# A nanobody against Bacteroides acyl carrier protein

The binder covers a largely helical face of acyl carrier protein from Bacteroides, where a hydrophobic patch lies among acidic side chains. All structures and binding effects here are predictions from computer-built interfaces, not measurements.

Target sequence: MTDIKEFVTEYIQREYTVPEDVDIMTLNYIEAGYIDSMAFIQFISTIEDEYDIEFEVEDIENPKLRIVGKLIDFIQAKIDEQH

Starting nanobody (VHH): QVQLQESGGGLVQAGGSLRLSCAASGGIPSILFMAWFRQAPGKAREFAAGILRFNDLTDYEDSVKGRFTISRDNAKNTMYLQMNSLKPEDTAVYYCAAMRLGRHINILDPSDYNYWGKGTQVTVSS

Modelled complex:
């Protein structure tokens, strides 16, 4: 398994064209204007595939999923619950 | 079962505006994404605009960007499509659709949507 922080931050920087000088760990990637709904859905699916986890609707509702650093913590917690 | 009811269609002159509504009923605990599809005479049903239920992320088909605005009111379980600067090419039956959370879904593919309205006719005269 790839390090969660490394996987998530490299994905967002590469796929969403986020400038290198942005503090990615505190970034609200949902509201920053870098992605659309298709990109969000693809991102969630990619995380689920990489770590063999399943998000629920309640997870998607959680405001913490909007901040990169908190999303990383959320992914670790989901892995711990489901593995 | 989730039921979707469209309203707001009609006849309008080119350059005019219409606002479509899609009211959802029957409980929507697992709905992730709602969308408007449209079907012009003799053409396939095509994605026009969509919105995630839990944040403000949207998508638009290229020909409607800047003219159409999708929004939602979760308290009323209603999605809206504000259509401005309408063109004769926008003439179609507009369908409200909703998609449950799932793995490897494609928002552009009508077969990935679980619930559909009956459609509302929009006619734009030149």
């Amino acid at each position: 398994m790839t390090d969660i922080k490394e996987f998530v931050t490299e994905y967002i920087q590469r796929e969403y064209t986020v400038p290198e000088d942005v503090d990615i760990m505190t970034l609200n990637y949902i509201e920053a204007g870098y992605i659309d709904s298709m990109a969000f859905i693809q991102f969630i699916s990619t995380i689920e595939d990489e770590y063999d986890i399943e998000f629920e609707v309640e997870d998607i509702e959680n405001p913490k999923l909007r901040i990169v650093g908190k999303l990383i913590d959320f992914i670790q917690a989901k892995i711990d619950e489901q593995h | 079962q989730v039921q979707l009811q469209e309203s707001g269609g009609g006849l309008v002159q080119a350059g005019g505006s219409l606002r479509l509504s899609c009211a959802a009923s029957g409980g929507i605990p697992s709905i992730l994404f709602m969308a408007w599809f449209r079907q012009a005479p003799g053409k396939a049903r095509e994605f026009a605009a969509g919105i995630l239920r839990f944040n403000d992320l949207t998508d638009y088909e290229d020909s409607v960007k800047g003219r159409f605005t999708i929004s939602r009111d979760n308290a009323k379980n209603t999605m809206y499509l504000q259509m401005n600067s309408l063109k004769p090419e926008d003439t179609a039956v507009y369908y409200c659709a909703a998609m449950r959370l799932g793995r490897h879904i494609n928002i552009l593919d009508p077969s990935d949507y679980n619930y559909w309205g009956k459609g509302t006719q929009v006619t734009v005269s030149s």

Numbering is sequential along each chain and follows no antibody scheme. At the start, the binder's CDR2 lies across target Ile30, Ile35, Asp36, Ser37, Phe40 and Ile41 and reaches Val57, Glu61 and Arg66. CDR3 runs from target Met38 to Glu48, Asp49 and Glu56, while CDR1 touches Ser37 and Ile41. All substitutions are in the binder, and each variant is compared with the template, the best design so far.

## The hydrophobic patch and its acidic rim

Leu52His + Leu57Ser + Arg103His underperforms the starting design by a wide margin in silico. The variant has no reliable pose, so only the old contacts can guide an explanation. Both CDR2 leucines cover target Phe40, and Arg103 in CDR3 forms a salt bridge with target Asp49. Polar replacements for the leucines and a shorter, mostly neutral histidine at 103 probably give up both packing and charge pairing.

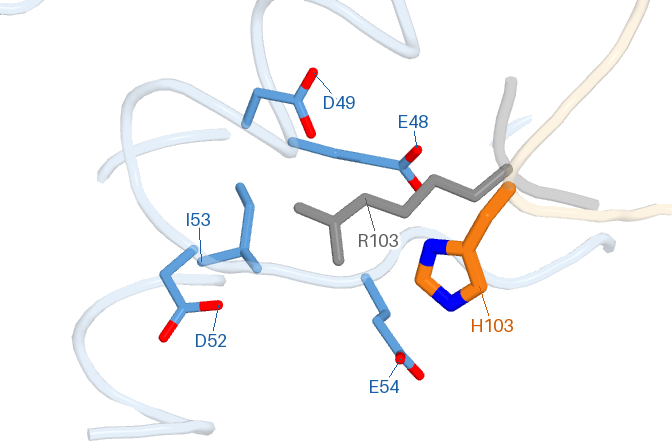
Arg103His, laid onto the starting pose near target Glu48, Asp49 and Asp52, with the old side chain gray, the new one orange and target residues blue. In every panel, a dashed line is a polar contact in that particular model; the description keeps to bonds found in a majority of the models.

With Ser30Arg + Gly102Lys + Ile105Ala, the modelled interaction gets stronger. In CDR1, Ser30 only grazes target Val57, whereas arginine packs against it and forms a salt bridge with Glu56. In CDR3, Lys102, like the glycine, makes no steady contact, and Ala105 gives up most of the packing on target Ile41. Nearby, Leu101 gains target Ile60 and His104 gains Ser45. The salt bridge and a closer CDR3 fit are both plausible causes. This variant becomes the template.

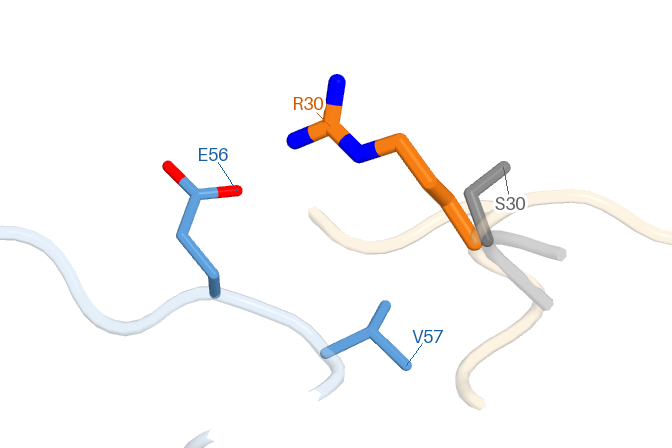
Ser30Arg beside target Glu56 and Val57.

## Around target Ser37 and Ile41

Arg30Gln + Leu32Glu + Phe33Asn + Leu57Asn makes the modelled interaction much weaker, and no dependable pose emerges. Glutamine lacks the charge that pairs with target Glu56. In the template, Leu32 rests on target Ile41, Phe33 on Ser37, and Leu57 on Ile30, Ile35 and Phe40. Making all three polar likely strips away too much hydrophobic contact.

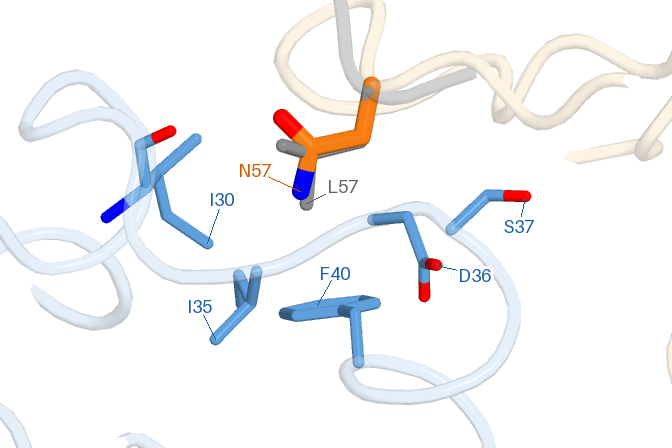
Leu57Asn, superimposed on the template pose among target Ile30, Ile35, Ser37 and Phe40.

Leu32Ile + Asp59Glu + Ala105Val underperforms badly in silico. The chemistry changes little, yet the binding mode becomes uncertain. Asp59 in CDR2 hydrogen-bonds to target Ser37 and the backbone of Ser37 and Met38, despite the like charge of nearby Asp36. A longer glutamate may miss that geometry, and the branched residues at 32 and 105 may sit awkwardly against target Ile41.

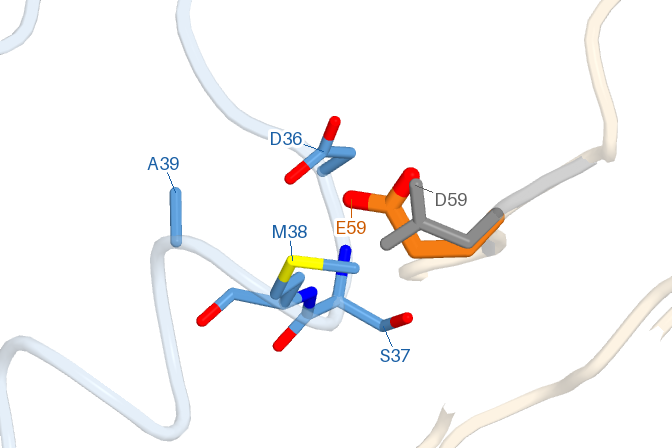
Asp59Glu, placed on the template pose beside target Asp36, Ser37 and Met38.

For Leu52Phe + Leu57Trp + Asp59Arg + Leu108Asn, the modelled interaction is far weaker, with no credible docking. Aromatic rings may be too bulky for the space the leucines fill around target Phe40. Arginine could complement target Asp36, but it cannot accept hydrogen bonds as Asp59 does. Asn108 also replaces a hydrophobic CDR3 partner for target Met38.

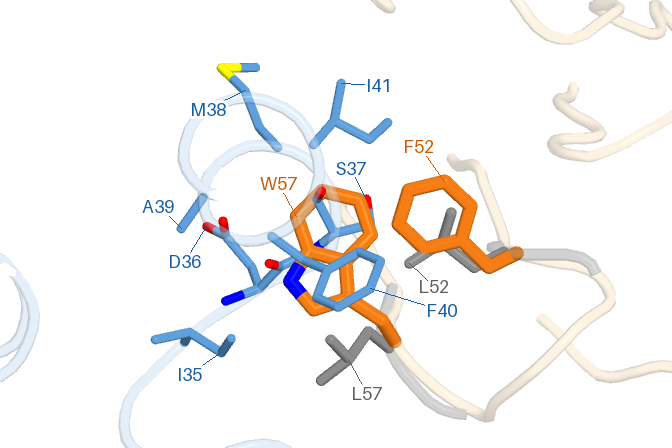
Leu57Trp and Leu52Phe, overlaid on the template pose near target Ile35, Ser37, Phe40 and Ile41.

## CDR2 and CDR3 from target Met38 to Ile60

Leu101Ile + Ile107Glu falls well short of the template in silico. Ile101 keeps target Glu56 and Val57 but loses Ile60, while Glu107 packs on Met38 as the isoleucine does. Elsewhere, Phe33 gains target Ile41, but Asp59 loses its packing on Asp36 and its hydrogen bonds to Ser37. That loosening of CDR2 may contribute to the drop.

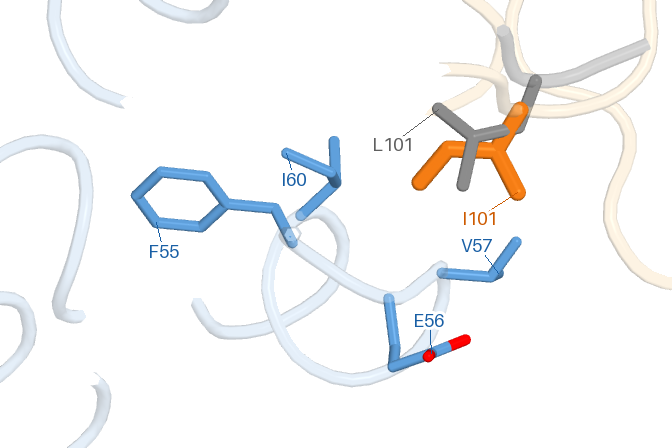
Leu101Ile next to target Glu56, Val57 and Ile60.

Leu52Thr + Ala105Tyr weakens the modelled interaction sharply and leaves the pose unresolved. Threonine is probably too short to reproduce the packing of Leu52 on target Ser37, Phe40 and Ile41. Tyrosine puts a large ring where alanine just brushes target Ile41 and Ser45, so crowding is also possible.

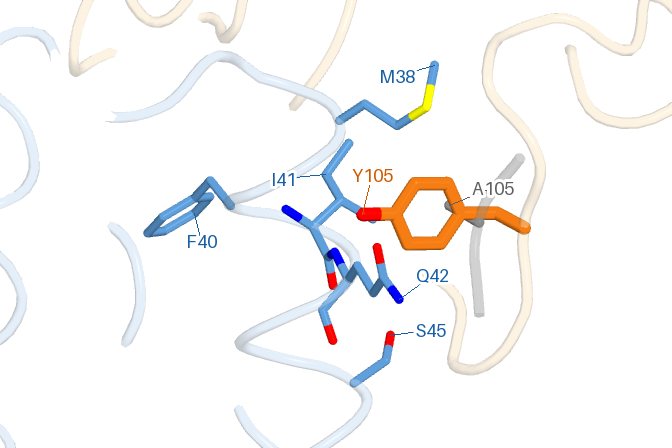
Ala105Tyr, laid onto the template pose near target Ile41, Gln42 and Ser45.

Leu52Gly + Phe54Asn + Asp59Leu also underperforms heavily in silico, without a trustworthy pose. Glycine offers no side chain to target Phe40 and Ile41, and asparagine replaces the ring that lies on Val57, Ile60 and Glu61. A leucine side chain at 59 cannot hydrogen-bond to target Ser37. CDR2 presumably loses support along its length.

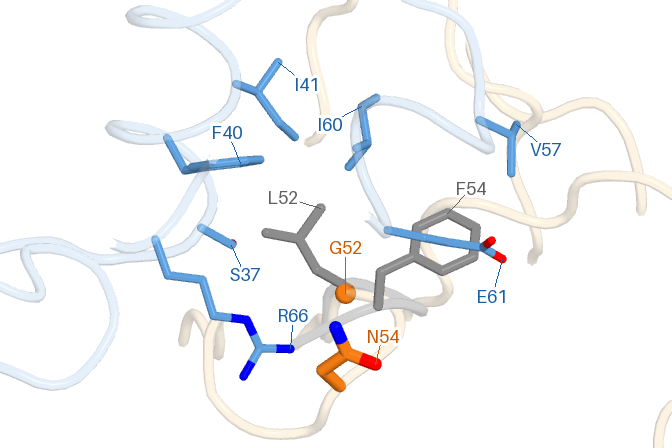
Phe54Asn and Leu52Gly, set on the template pose with target Phe40, Ile41, Val57, Ile60 and Glu61.

## Target Glu56, Ile41 and the Ser37 loop junction

Arg30Ser + Ala105Ile gives a weaker modelled interaction. Both positions return to their starting residues, so Lys102 alone cannot account for the template's advantage. Ser30 loses the salt bridge to target Glu56. Ile105 regains target Ile41, but Leu32 loses that residue and Phe54 loses Ile60, which suggests that bulk at 105 comes at its neighbours' expense. Arg103 also trades target Glu48 for Asp52 as a salt-bridge partner.

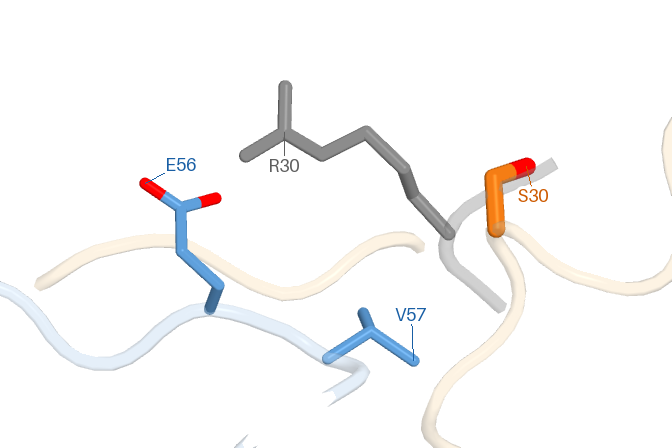
Arg30Ser beside target Glu56 and Val57.

Thr58Pro + Leu101Thr + Ala105Met underperforms in silico. Proline has no amide hydrogen, and the backbone bond between CDR2 position 58 and target Ser37 disappears. The smaller Thr101 holds target Val57 but not Glu56 or Ile60. Met105 packs on target Ile41, while Leu32 shifts from Ile41 to Ile60 and Phe54 loses Ile60. New hydrogen bonds from Asn55 to target Arg66 and from the Leu57 backbone to Ser37 apparently do not compensate.

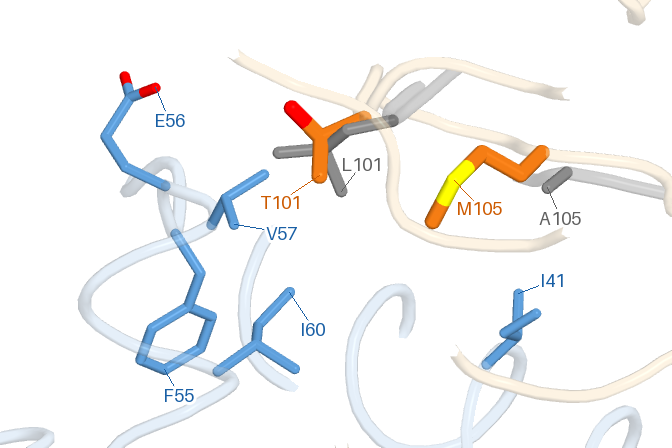
Leu101Thr and Ala105Met with target Ile41, Glu56, Val57 and Ile60.

The modelled interaction of Arg30Ser + Leu57Asn + Arg103Lys is much weaker. Asn57 hydrogen-bonds to the backbone of target Ile35 and, through its own backbone, to Ser37, but the leucine's broad packing is gone. So are the bonds from Thr58 to target Ser37 and from Asp59 to Met38. Ser30 cannot pair with target Glu56. Lys103 retains the salt bridge to target Asp49 but not the one to Glu48 or the hydrogen bond to the Ile53 backbone. The new polar contacts seem a poor exchange for these losses.

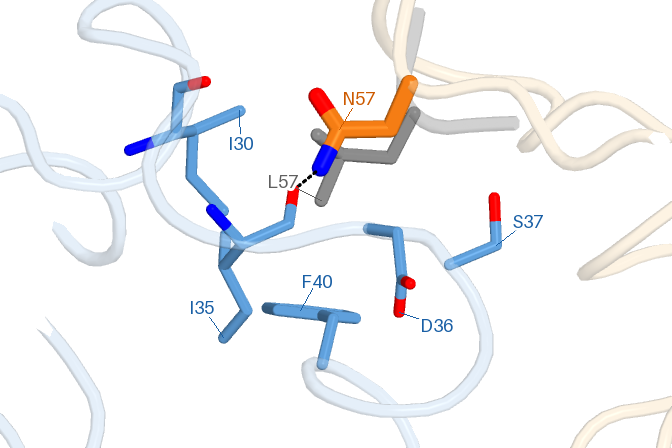
Leu57Asn among target Ile30, Ile35, Asp36, Ser37 and Phe40.

Lys102Arg + Ala105Ile underperforms the template in silico. Neither residue at 102 has a steady target contact. Ile105 again packs on target Ile41, and Arg103 gains a salt bridge to Asp52, but Phe54 and Leu101 both lose Ile60, and Arg30 loses its bridge to Glu56. A larger residue at 105 may shift the binder away from that side of the site.

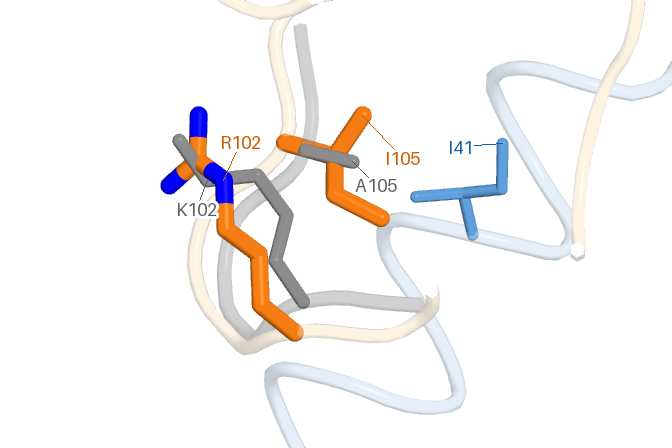
Ala105Ile and Lys102Arg, shown with target Ile41.

## CDR1 and the polar contacts of CDR3

Pro29Glu + Met34Leu + Leu101Ile + Ile107Glu outperforms the template in silico. In CDR1, Glu29 skims target Val57, where proline has no steady contact, and position 34 stays out of the interface. Ile101 again loses target Ile60, and Leu32 loses Ile41. Glu107 keeps target Met38 and now hydrogen-bonds to Ser37. The backbones of Thr58 and Asp59 gain bonds to Ser37 too, although Asp59 loses its bond to that residue's backbone. Arg103 gains one to the target Glu48 backbone.

The two CDR3 substitutions fare badly as a pair, so the reversal depends on Pro29Glu, Met34Leu or both, perhaps through loop shape. All four pass into the new template.

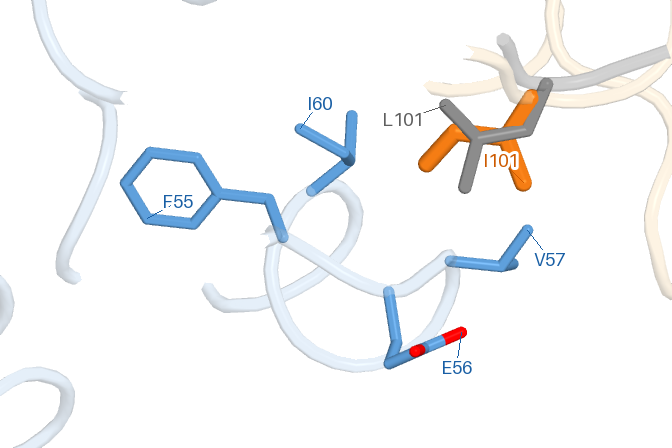
Leu101Ile with target Phe55, Glu56, Val57 and Ile60.

Leu57Thr + Arg103Leu + Glu107Asp makes the modelled interaction far weaker, and the binder cannot be placed with confidence. Leucine at 103 cannot form the arginine's salt bridges to target Asp49 and Asp52. Threonine likely covers less of target Ile30, Ile35 and Phe40, and the shorter Asp107 may not reach Ser37.

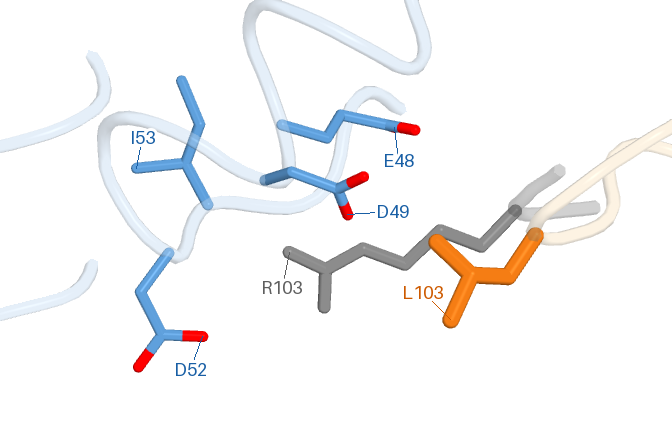
Arg103Leu, overlaid on the template pose near target Glu48, Asp49 and Asp52.

Ile28Glu + Pro110Ala strengthens the modelled interaction. Neither position, in CDR1 and CDR3 respectively, has a steady target contact before or after, so the contacts do not explain the gain. An effect on loop conformation is possible. Both substitutions are carried forward in the template.

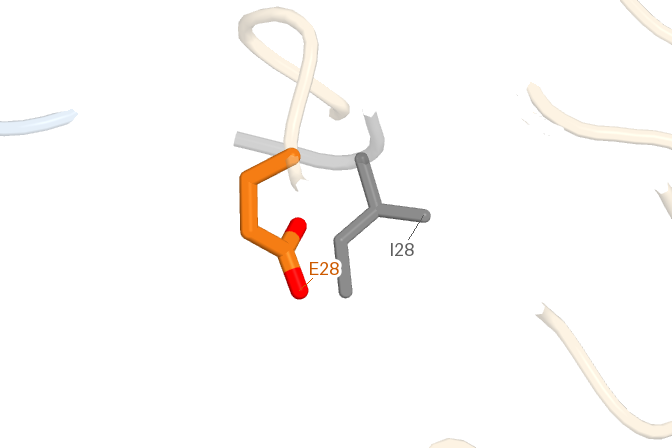
Ile28Glu, with no target residue close enough to be drawn.

## Around target Val57 and Glu61

Ile31Val + Leu52Asn + Ile101Tyr + His104Lys underperforms by a large margin in silico and yields no convincing pose. Ile31 in CDR1 has only a glancing contact with target Val57 to lose. Asn52 brings a polar group to target Phe40 and Ile41, Tyr101 may crowd Glu56 and Val57, and Lys104 may not reproduce the histidine's hydrogen bond to Asp49. Their separate effects are unknown.

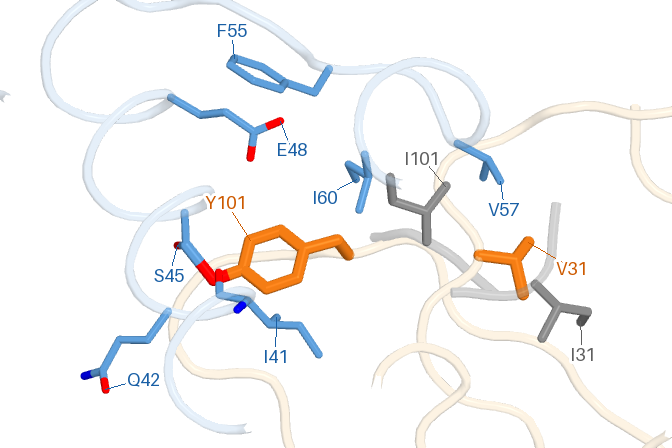
Ile101Tyr and Ile31Val, laid onto the template pose near target Phe55, Val57 and Ile60.

With Phe54Trp + Asn55Gly, the modelled interaction gets much weaker. Tryptophan still packs on target Val57 and Glu61 and adds a hydrogen bond to Glu61, but the backbone bond to Arg66 is lost. Gly55 gives up the asparagine's packing on target Ile30 and only brushes Arg66, while Leu52 loses Ser37. A larger ring beside a flexible glycine may unseat the tip of CDR2.

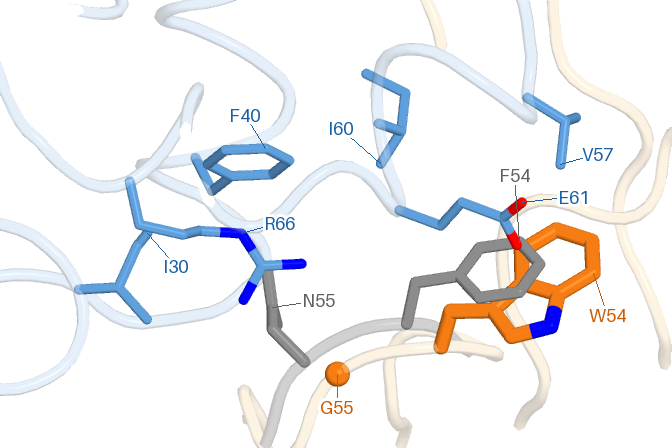
Phe54Trp and Asn55Gly with target Ile30, Val57, Glu61 and Arg66.

Phe54Val + Leu57Ala underperforms severely in silico, with no reliable binding mode. Both residues stay nonpolar but shrink, probably leaving gaps over target Val57 and Glu61 on one side and Ile30, Ile35 and Phe40 on the other.

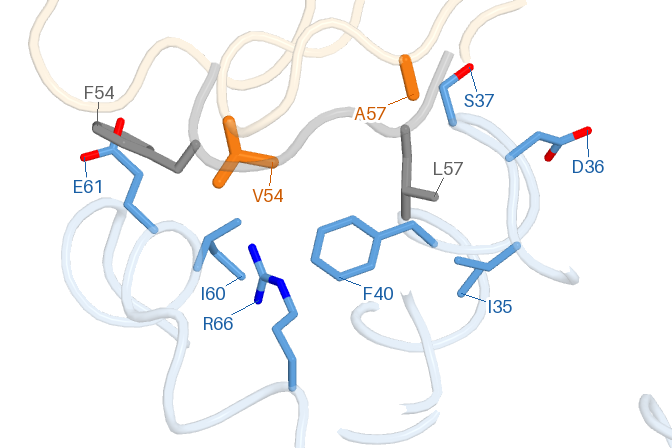
Phe54Val and Leu57Ala, placed on the template pose near target Ile35, Phe40, Ile60 and Glu61.

## What the target wants from a binder

The best design is the template that carries Ile28Glu + Pro29Glu + Ser30Arg + Met34Leu + Leu101Ile + Gly102Lys + Ile105Ala + Ile107Glu + Pro110Ala. It far outperforms the starting nanobody in silico, and its interface is predicted with confidence.

Final sequence: QVQLQESGGGLVQAGGSLRLSCAASGGEERILFLAWFRQAPGKAREFAAGILRFNDLTDYEDSVKGRFTISRDNAKNTMYLQMNSLKPEDTAVYYCAAMRIKRHANELDASDYNYWGKGTQVTVSS

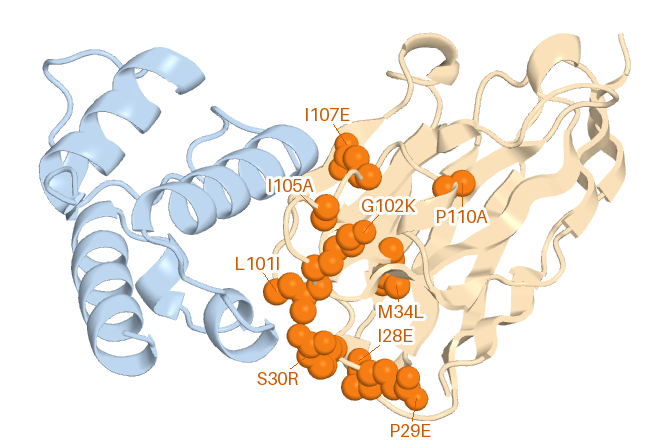
The final complex, with the target pale blue, the binder pale orange and side chains that differ from the start as orange spheres.

Every variant combines substitutions, so preferences at single positions are inferences. The predictions favor an intact CDR2, with Leu52 and Leu57 on the hydrophobic patch around target Phe40, and Phe54 against Val57 and Glu61. Between them, Asn55 rests on target Ile30. Target Ser37 takes hydrogen bonds from the backbones of Thr58 and Asp59, and from Glu107, which is favored only alongside the changes at 29 and 34.

At the acidic rim, the predictions favor arginine at 30 for target Glu56 and at 103 for Asp49 and Asp52, with His104 also bonding to Asp49. Position 101 suits a medium aliphatic side chain against target Val57, and 105 a small one beside Ile41. They disfavor polar, smaller or aromatic replacements for the CDR2 leucines, resizing Phe54, replacing Asp59, proline at 58, added bulk at 105, and giving up either arginine.